# Replacements in a minibinder against Fork head transcription factor 1

The target is Fork head transcription factor 1 from Spirotrichea, possibly a single domain of it.

Target sequence: MVDKKNSTLDRGEEAYAKLVSENFRVFYMTELEVEIGREKKDNDPKYFCLAETGTLSKQHAKIFWDKDQNDFFIKNLSKNKIHVDFQELTNEKPPMRLKNMCPILMAKIKLYFLLPQDK

Starting binder sequence: NNSSALDKNGELRKFDNNDLLAAVIVALLDVYYAVKMGESSKEAEKAFIKFVFDNATIEEIKEFKKIALDEGADPEIANKMFDEALKAKKQQ

A model of the two together, with the target as the first chain:
């Protein structure tokens, strides 16, 4: 019998941000630093397996909280460029600030970065 | 407020687990993305209207519009899409 484990993103789970990929896959960032890549890791809250495809690096990008600037940033860790809010980011450039609702394109896969909304 | 990631006390915000609002925001962003890419946004617009029509009340649509704009959605696209959904809903 397949278990009755709580779903990864059950109601009431707290997250600082979420990443919504194509086909409405959602990764909830419960940690202030997350790497994105192609590795399937069992329930690692600091790693988002975006897709198991060779066009992604194992360490493709990193999203992190910058305490001094009070914002989330993204760093490209791959040899291929990514796009952040339609601006090119190479691994030689410094991290870019992530705004709410920011589209991110890496390895031809689209993501949205969402912050909590006020009600 | 200087950062949308912080609350009024300067502390990191956390989600309140509102799945409908998140889905509406994603549908809106698909319209935004298509427009910014210079592609036809027609299919994304239809998807937004249908999703909101099927899943939200008039009062929820008004609330979601306000939240989206307050949180930084593109005003031209957000106003257009939410107003079209409201018009469709009121004709129901």
């Amino acid at each position: 019998m397949v278990d009755k484990k709580n779903s990864t993103l059950d109601r009431g789970e707290e997250a600082y941000a979420k990443l919504v990929s194509e086909n409405f896959r959602v990764f909830y960032m419960t940690e202030l630093e997350v790497e994105i890549g192609r590795e399937k890791k069992d329930n690692d809250p600091k790693y988002f397996c975006l897709a198991e495809t060779g066009t992604l690096s194992k360490q493709h990008a990193k999203i992190f909280w910058d305490k001094d600037q009070n914002d989330f940033f993204i760093k490209n860790l791959s040899k291929n460029k990514i796009h952040v809010d339609f601006q090119e980011l190479t691994n030689e450039k410094p991290p870019m600030r992530l705004k709410n609702m920011c589209p991110i394109l890496m390895a031809k896969i689209k993501l949205y970065f969402l912050l909590p909304q006020d009600k | 407020n200087n950062s949308s990631a912080l609350d009024k006390n300067g502390e990191l915000r956390k989600f309140d687990n509102n799945d409908l609002l998140a889905a509406v925001i994603v549908a809106l962003l698909d319209v935004y993305y298509a427009v910014k890419m210079g592609e036809s946004s027609k299919e994304a617009e239809k998807a937004f209207i249908k999703f909101v029509f099927d899943n939200a009340t008039i009062e929820e649509i008004k609330e979601f519009k306000k939240i989206a704009l307050d949180e930084g959605a593109d005003p031209e696209i957000a106003n257009k899409m939410f107003d079209e959904a409201l018009k469709a809903k009121k004709q129901q």

All structures and outcomes here are computed predictions, and none has been measured in an experiment.

1. What happens when the binder's serine 4 goes to glycine, leucine 6 to phenylalanine and leucine 29 to asparagine? The mutant greatly underperforms the starting design in silico, so the start remains the current lead. There, Leu6 rests against target Trp65 and Asn70, and Leu29 against target Met101 and Tyr112, while Ser4 is peripheral. Polar asparagine may suit the hydrophobic Met101 patch poorly, but the mutant cannot be placed reliably enough to tell.

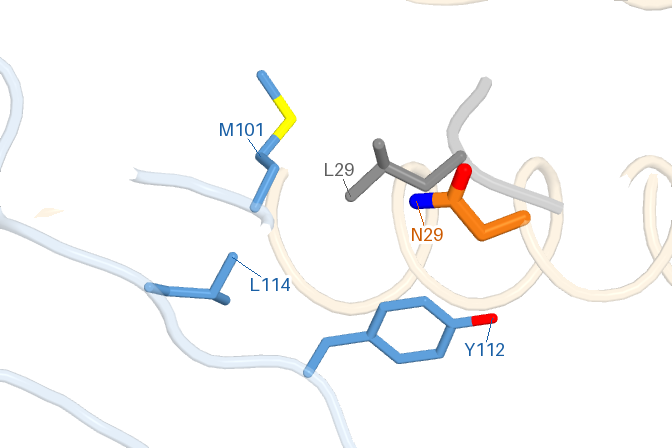
Leucine 29 to asparagine is shown with the old side chain in gray, the new one in orange, and target Met101, Tyr112 and Leu114 in blue. Throughout, dashed lines are the polar contacts of just the one model drawn; the description keeps to bonds found in a majority of the models.

2. How does the binder fare with asparagine 18 to tyrosine, aspartate 30 to glutamate and methionine 37 to phenylalanine? It underperforms the current lead in silico. Glu30 keeps the salt bridge to target Lys110 and the side-chain hydrogen bond to Tyr112, but brings its negative charge near target Glu22, a possible source of repulsion. Phe37 meets target Phe86 as methionine does, and Tyr18 only grazes the surface. Contacts also change elsewhere, with binder Leu29 losing its backbone hydrogen bond to target Tyr112.

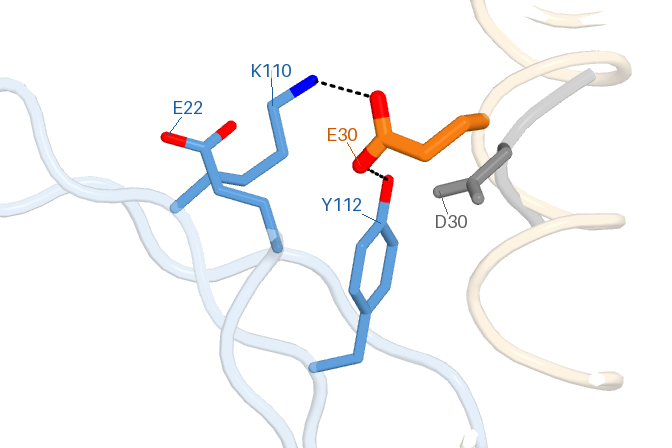
Aspartate 30 to glutamate appears with target Glu22, Lys110 and Tyr112.

3. What comes of isoleucine 25 to phenylalanine with tyrosine 33 to phenylalanine, both in the binder's first helix? The pair underperforms in silico by a wide margin. In the current lead, Ile25 touches target Met101, and Tyr33 lies against target Phe86, Pro103 and Lys110. One replacement adds bulk and the other removes a hydroxyl, but with no dependable model of the complex, neither can be singled out.

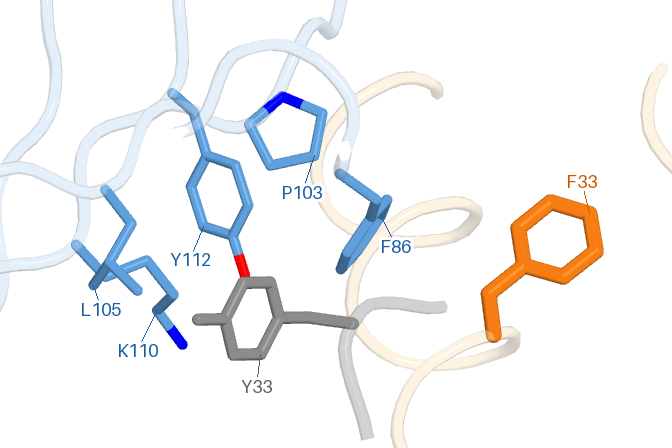
Tyrosine 33 to phenylalanine is overlaid on the earlier design's pose, near target Phe86, Pro103 and Lys110.

4. What if the binder's lysine 14 goes to leucine, aspartate 16 to asparagine and leucine 29 to lysine? In silico, this mutant underperforms heavily. Its position on the target is uncertain. The original Lys14 lies along target Glu14 and Tyr16, whereas Asp16 has no lasting partner. Lysine at 29 would put a charge where leucine covers target Met101 and Tyr112, which could be costly.

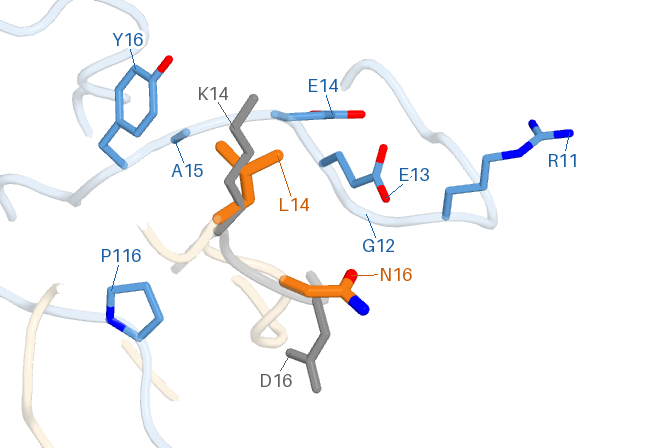
Lysine 14 to leucine and aspartate 16 to asparagine are drawn with target Arg11 through Tyr16 and Pro116.

5. Does the binder change for better or worse with phenylalanine 15 to leucine and lysine 36 to phenylalanine? The mutant underperforms the current lead in silico. In the binder's loop, Leu15 keeps the backbone hydrogen bond to target Ala15 but no longer reaches target Leu114 and Leu115. Phe36 touches target Phe86 just as lysine does. Leucine may give up packing without offering anything in exchange, though the replacements are not tested apart.

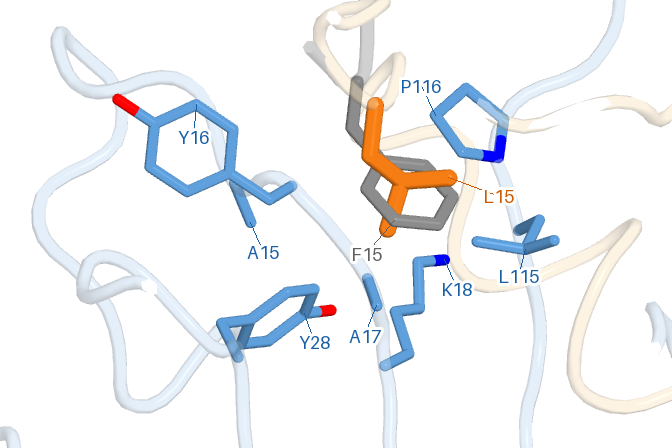
Phenylalanine 15 to leucine is seen among target Ala15, Tyr16, Lys18 and Pro116.

6. What does alanine 68 to tyrosine do in the binder's third helix? It outperforms the starting design in silico and becomes the current lead. Alanine scarcely reaches target Met101, whereas the tyrosine ring settles against it. Aromatic rings pair well with methionine, so fuller coverage is a likely reason for this single replacement's gain. Elsewhere, binder Asp19 acquires a salt bridge to target Lys18, while binder Leu21 and Glu71 stop packing against target Gln117.

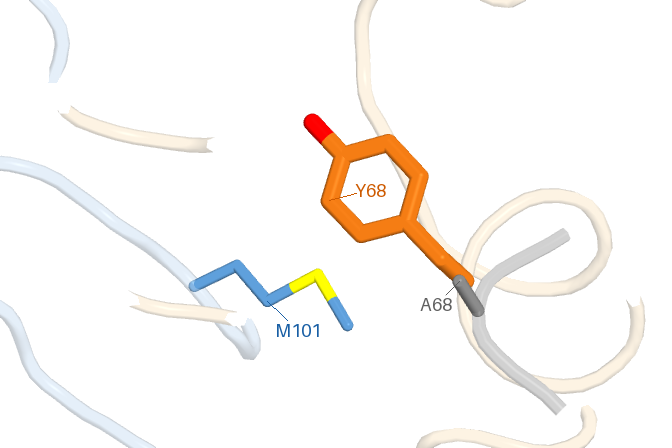
Alanine 68 to tyrosine is shown beside target Met101.

7. With Tyr68 in place, what follows from changing the neighboring isoleucine 67 to valine? The mutant underperforms sharply in silico. Ile67 leans on target Gln117, but the shorter valine makes no consistent contact. The binder also shifts, and its Val26 loses touch with target Phe24. A single methyl group thus appears to help set how the whole binder sits.

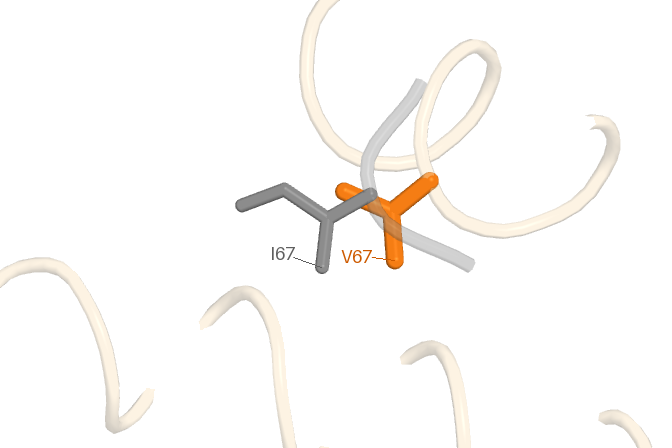
Isoleucine 67 to valine is shown with the old binder laid onto the new pose and no target residue near enough to draw.

8. How do asparagine 2 to phenylalanine, arginine 13 to lysine and leucine 29 to serine affect the binder? Together they greatly underperform the current lead in silico, and no trustworthy arrangement emerges. Asn2 is marginal to the interface, but Arg13 rests on target Pro116 and forms a salt bridge with Asp118. Lysine preserves that positive charge, while serine removes most of the side chain covering target Met101 and Tyr112, making position 29 a plausible suspect.

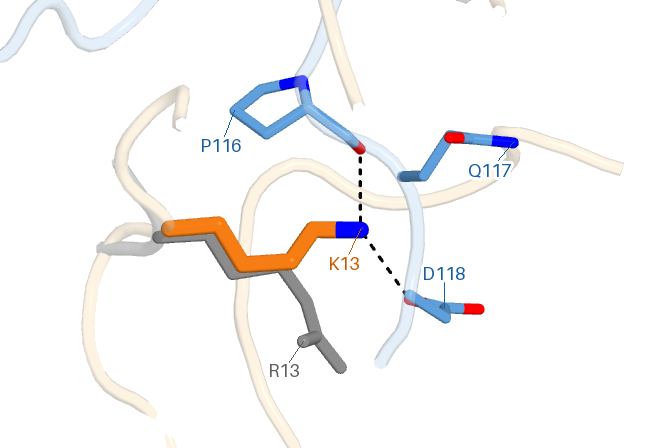
Arginine 13 to lysine appears with target Pro116, Gln117 and Asp118.

9. What about phenylalanine 15 to tyrosine, alanine 22 to glutamine and valine 26 to leucine in the binder? This combination underperforms by a large margin in silico. In the current lead, Phe15 nestles between target Ala15 to Lys18 and Leu114 to Pro116, Ala22 brushes target Lys18 and Leu114, and Val26 meets target Val20, Phe24 and Tyr112. Every replacement is larger, so crowding is possible, but the modelled complex is too uncertain to show it.

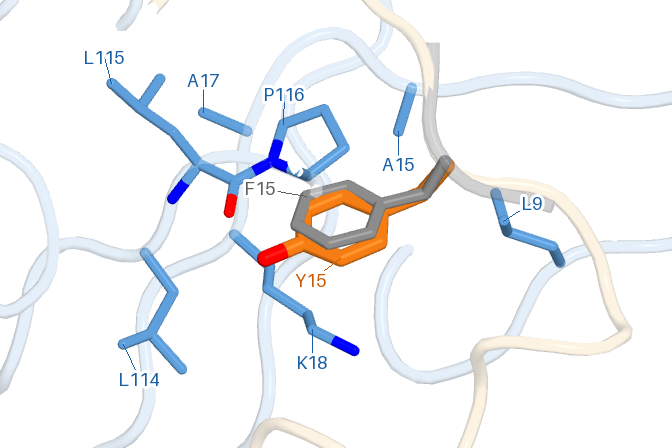
Phenylalanine 15 to tyrosine is drawn with target Ala15, Lys18, Leu114 and Pro116.

10. And if the binder's phenylalanine 15 to tyrosine comes with leucine 29 to phenylalanine? The mutant again underperforms severely in silico, with no reliable placement. Phenylalanine keeps position 29 hydrophobic, though its rigid ring may not fit against target Met101 and Tyr112 as leucine does. Tyr15 is shared with the previous mutant and could equally be responsible.

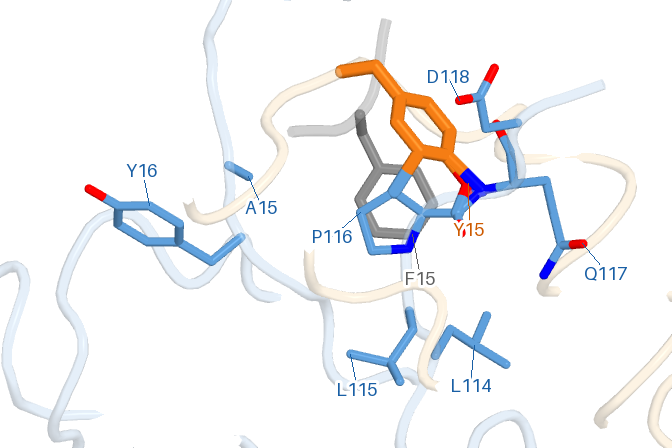
Phenylalanine 15 to tyrosine is shown near target Ala15, Tyr16 and Leu114 through Asp118.

11. What results from phenylalanine 15 to glutamine, asparagine 17 to isoleucine and asparagine 18 to threonine in the binder's loop? The mutant underperforms the current lead in silico. Gln15 retains the backbone hydrogen bond to target Ala15 but none of the ring's packing. Ile17 trades a hydrogen bond to the backbone of target Arg11 for one from its own backbone to target Lys18, and touches Gln117. Binder Thr18 stays at the fringe. The new contacts may not repay the lost packing.

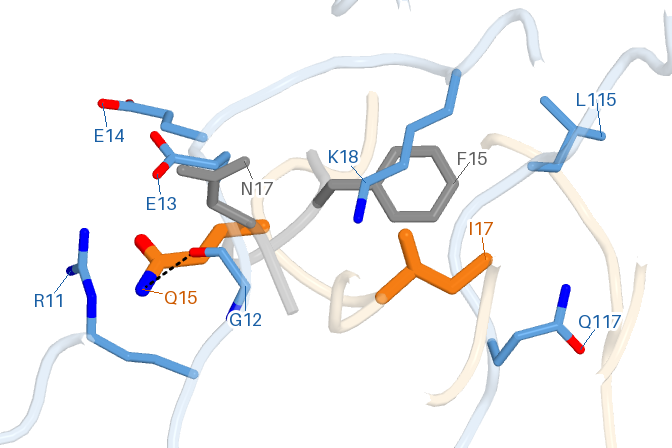
Phenylalanine 15 to glutamine and asparagine 17 to isoleucine appear near target Arg11, Lys18 and Gln117, with the old binder laid onto the new pose.

12. How does the binder's first helix take alanine 23 to tyrosine and valine 26 to methionine? In silico, the mutant underperforms greatly. Ala23 and Val26 both sit against target Phe24, and Val26 also meets target Val20 and Tyr112. Small side chains may let the helix lie close to these strands, although the mutant yields no credible pose to confirm this.

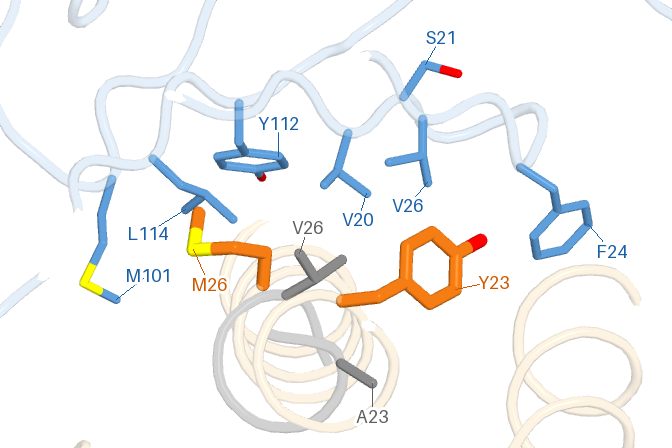
Valine 26 to methionine and alanine 23 to tyrosine are drawn with target Val20, Phe24 and Tyr112.

13. What is the effect of the binder's phenylalanine 15 to tryptophan, valine 26 to phenylalanine and aspartate 30 to methionine? The mutant underperforms heavily in silico, and its placement is unresolved. Trp15 and Phe26 add bulk at sites that are already well packed. Met30 cannot reproduce aspartate's salt bridge to target Lys110 and is a poor hydrogen-bond partner for Tyr112. Any of these could contribute.

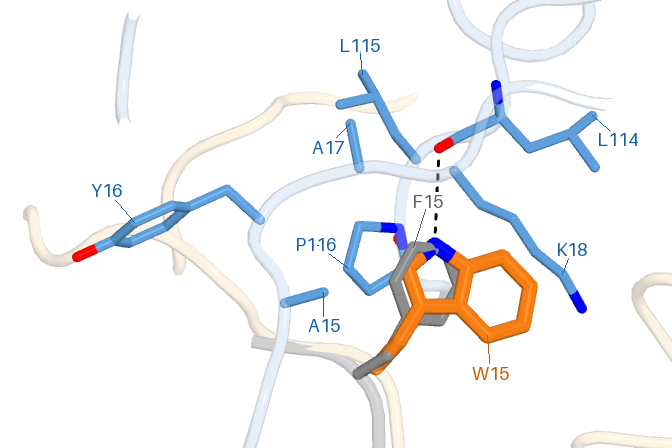
Phenylalanine 15 to tryptophan is seen with target Ala15 through Lys18 and Leu114 through Pro116.

14. Where do aspartate 19 to tyrosine and glutamate 71 to histidine leave the binder? It underperforms the current lead by a long way in silico. Asp19 forms salt bridges with target Arg11 and Lys18 and a hydrogen bond with Tyr28, while binder Glu71 hydrogen-bonds to target Asn100. Removing an acid from beside basic residues probably hurts, but the new contacts cannot be predicted with confidence.

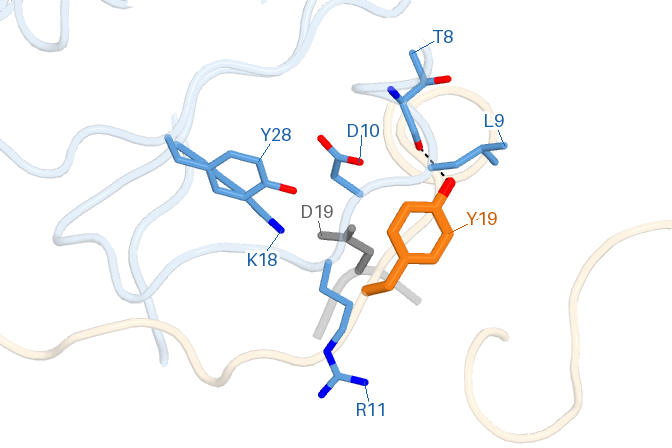
Aspartate 19 to tyrosine appears with target Arg11, Lys18 and Tyr28.

15. What happens with lysine 14 to tryptophan and glutamate 71 to valine in the binder? This pair strongly underperforms in silico and finds no convincing position. Flexible Lys14 runs along target Glu14, Ala15 and Tyr16, where a broad ring may fit less easily. Valine's side chain also cannot replace the hydrogen bond from Glu71 to target Asn100.

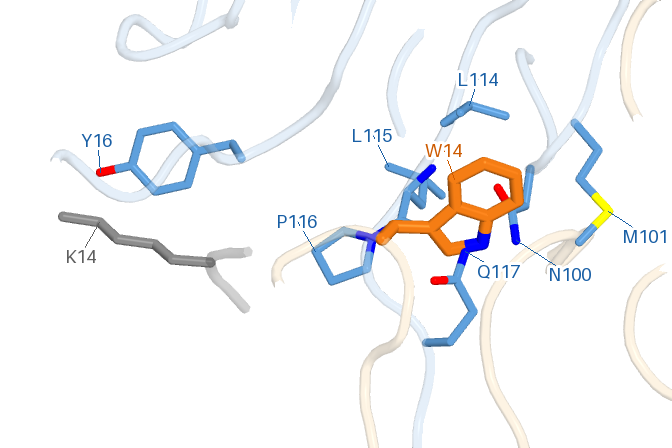
Lysine 14 to tryptophan is overlaid on the earlier design's pose, with target Tyr16 and Leu114 through Gln117.

16. How do the binder's leucine 29 to valine and glutamate 71 to aspartate compare? They underperform the current lead by a wide margin in silico. Each keeps its chemical character but is shorter, so reach may matter, toward target Met101 and Tyr112 from position 29 or target Asn100 from position 71. Without a reliable complex, this remains an inference.

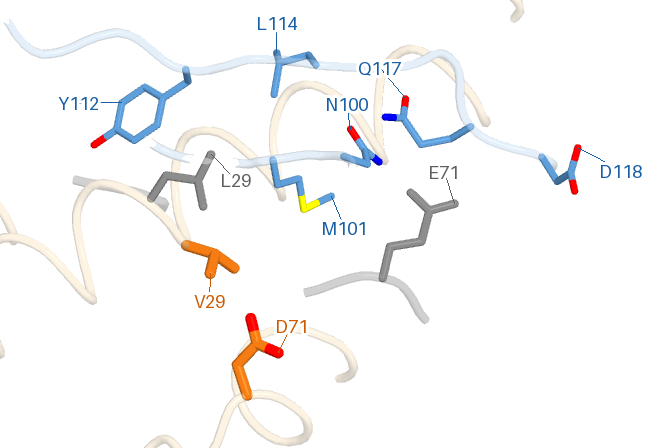
Leucine 29 to valine and glutamate 71 to aspartate are overlaid on the earlier design's pose, near target Asn100, Met101 and Tyr112.

17. What comes of the binder's phenylalanine 15 to aspartate with tyrosine 68 to phenylalanine? The mutant outperforms the current lead in silico and takes its place. Asp15 gives up much of the ring's packing, yet keeps the backbone hydrogen bond to target Ala15, still touches Pro116 and adds a salt bridge to Lys18. That pairing may supply compensation that leucine and glutamine cannot. Phe68 stays on target Met101, suggesting the hydroxyl is dispensable, and binder Leu21 and Ile25 gain contact with target Gln117. Either replacement could account for the gain.

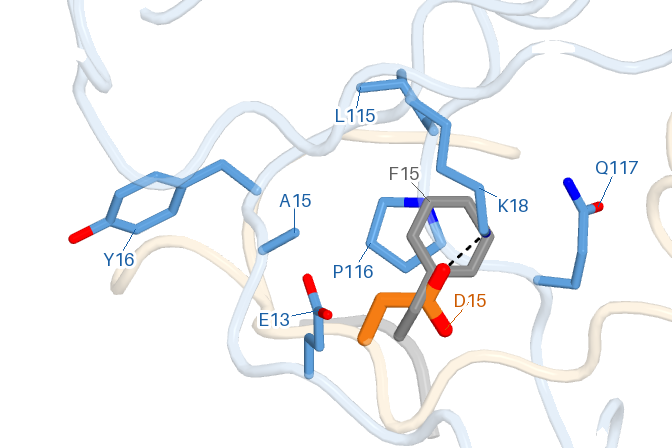
Phenylalanine 15 to aspartate is drawn with target Ala15, Lys18 and Pro116.

18. What if this binder takes asparagine 17 to phenylalanine, alanine 23 to leucine and tyrosine 33 to tryptophan? The mutant greatly underperforms in silico. Phe17 drops asparagine's hydrogen bond to target Arg11 and enters the site Phe15 once filled. Leu23 stays on target Phe24, and Trp33 adds target Leu105 to tyrosine's contacts. However, binder Leu29 and Asp30 lose their backbone hydrogen bonds to target Tyr112, so the larger helix residues may disturb how the helix sits.

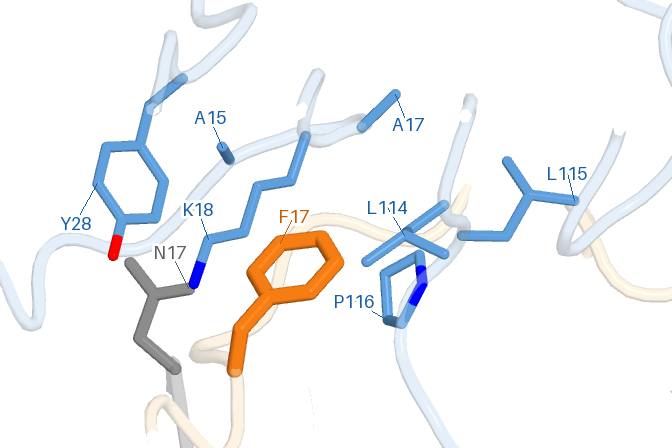
Asparagine 17 to phenylalanine is shown among target Ala15, Lys18, Tyr28 and Leu114 through Pro116.

19. How does the binder fare with aspartate 16 to arginine, asparagine 17 to phenylalanine and aspartate 30 to glutamine? It outperforms the current lead in silico, and all three replacements are kept. Phe17 again fills the vacated site, against target Ala15, Ala17, Lys18 and Leu114 to Pro116. Arg16 rests on target Gly12, which aspartate only skims. Gln30 loses the salt bridge to target Lys110 but keeps a hydrogen bond to Tyr112 and adds one to the backbone of Glu22. A neutral amide may suit that acidic neighbor, though no replacement is isolated.

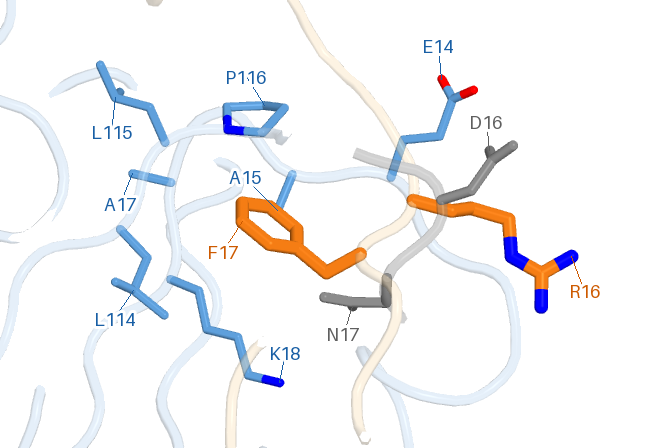
Asparagine 17 to phenylalanine and aspartate 16 to arginine appear with target Glu14, Ala15, Lys18 and Leu114 through Pro116.

Mutant 19 is the best design overall and far outperforms the start in silico. It carries phenylalanine 15 to aspartate, aspartate 16 to arginine, asparagine 17 to phenylalanine, aspartate 30 to glutamine and alanine 68 to phenylalanine.

Final binder sequence: NNSSALDKNGELRKDRFNDLLAAVIVALLQVYYAVKMGESSKEAEKAFIKFVFDNATIEEIKEFKKIFLDEGADPEIANKMFDEALKAKKQQ

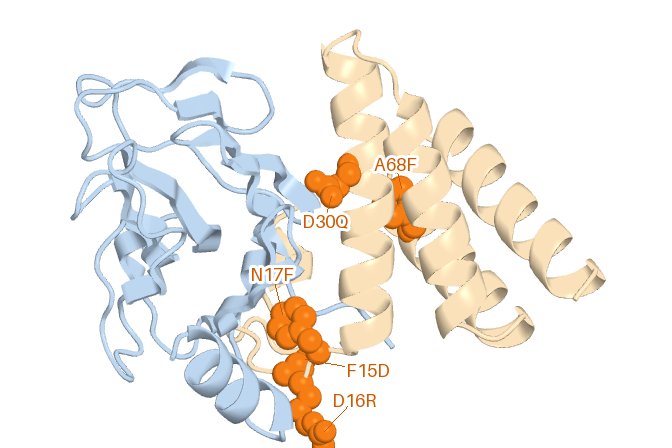
The whole final complex has the target in pale blue, the binder in pale orange, and the side chains that differ from the start as orange spheres.

What does this target want from a binder? In the binder's loop, the predictions favor a backbone hydrogen bond from position 15 to target Ala15, and a phenylalanine between target Ala15 to Lys18 and Leu114 to Pro116. The best design supplies that ring from position 17, with aspartate at 15. It also retains Leu6 and Leu12 on target Trp65, Arg13 opposite target Asp118, and Asp19 opposite target Lys18.

Along the binder's helices, the predictions favor small residues at 23 and 26 against target Phe24, leucine at 29 and a hydrogen-bonding residue such as glutamine at 30 against target Tyr112, and tyrosine at 33 by target Phe86 and Pro103. They also favor isoleucine at 25 and an aromatic ring at 68 on target Met101, with isoleucine at 67 and glutamate at 71 nearby.

They disfavor shortening Ile67, enlarging positions 23, 25 or 26, and replacing Leu29 or Glu71. Only positions 67 and 68 are tested alone, so the other preferences are inferred from combined replacements and modelled contacts.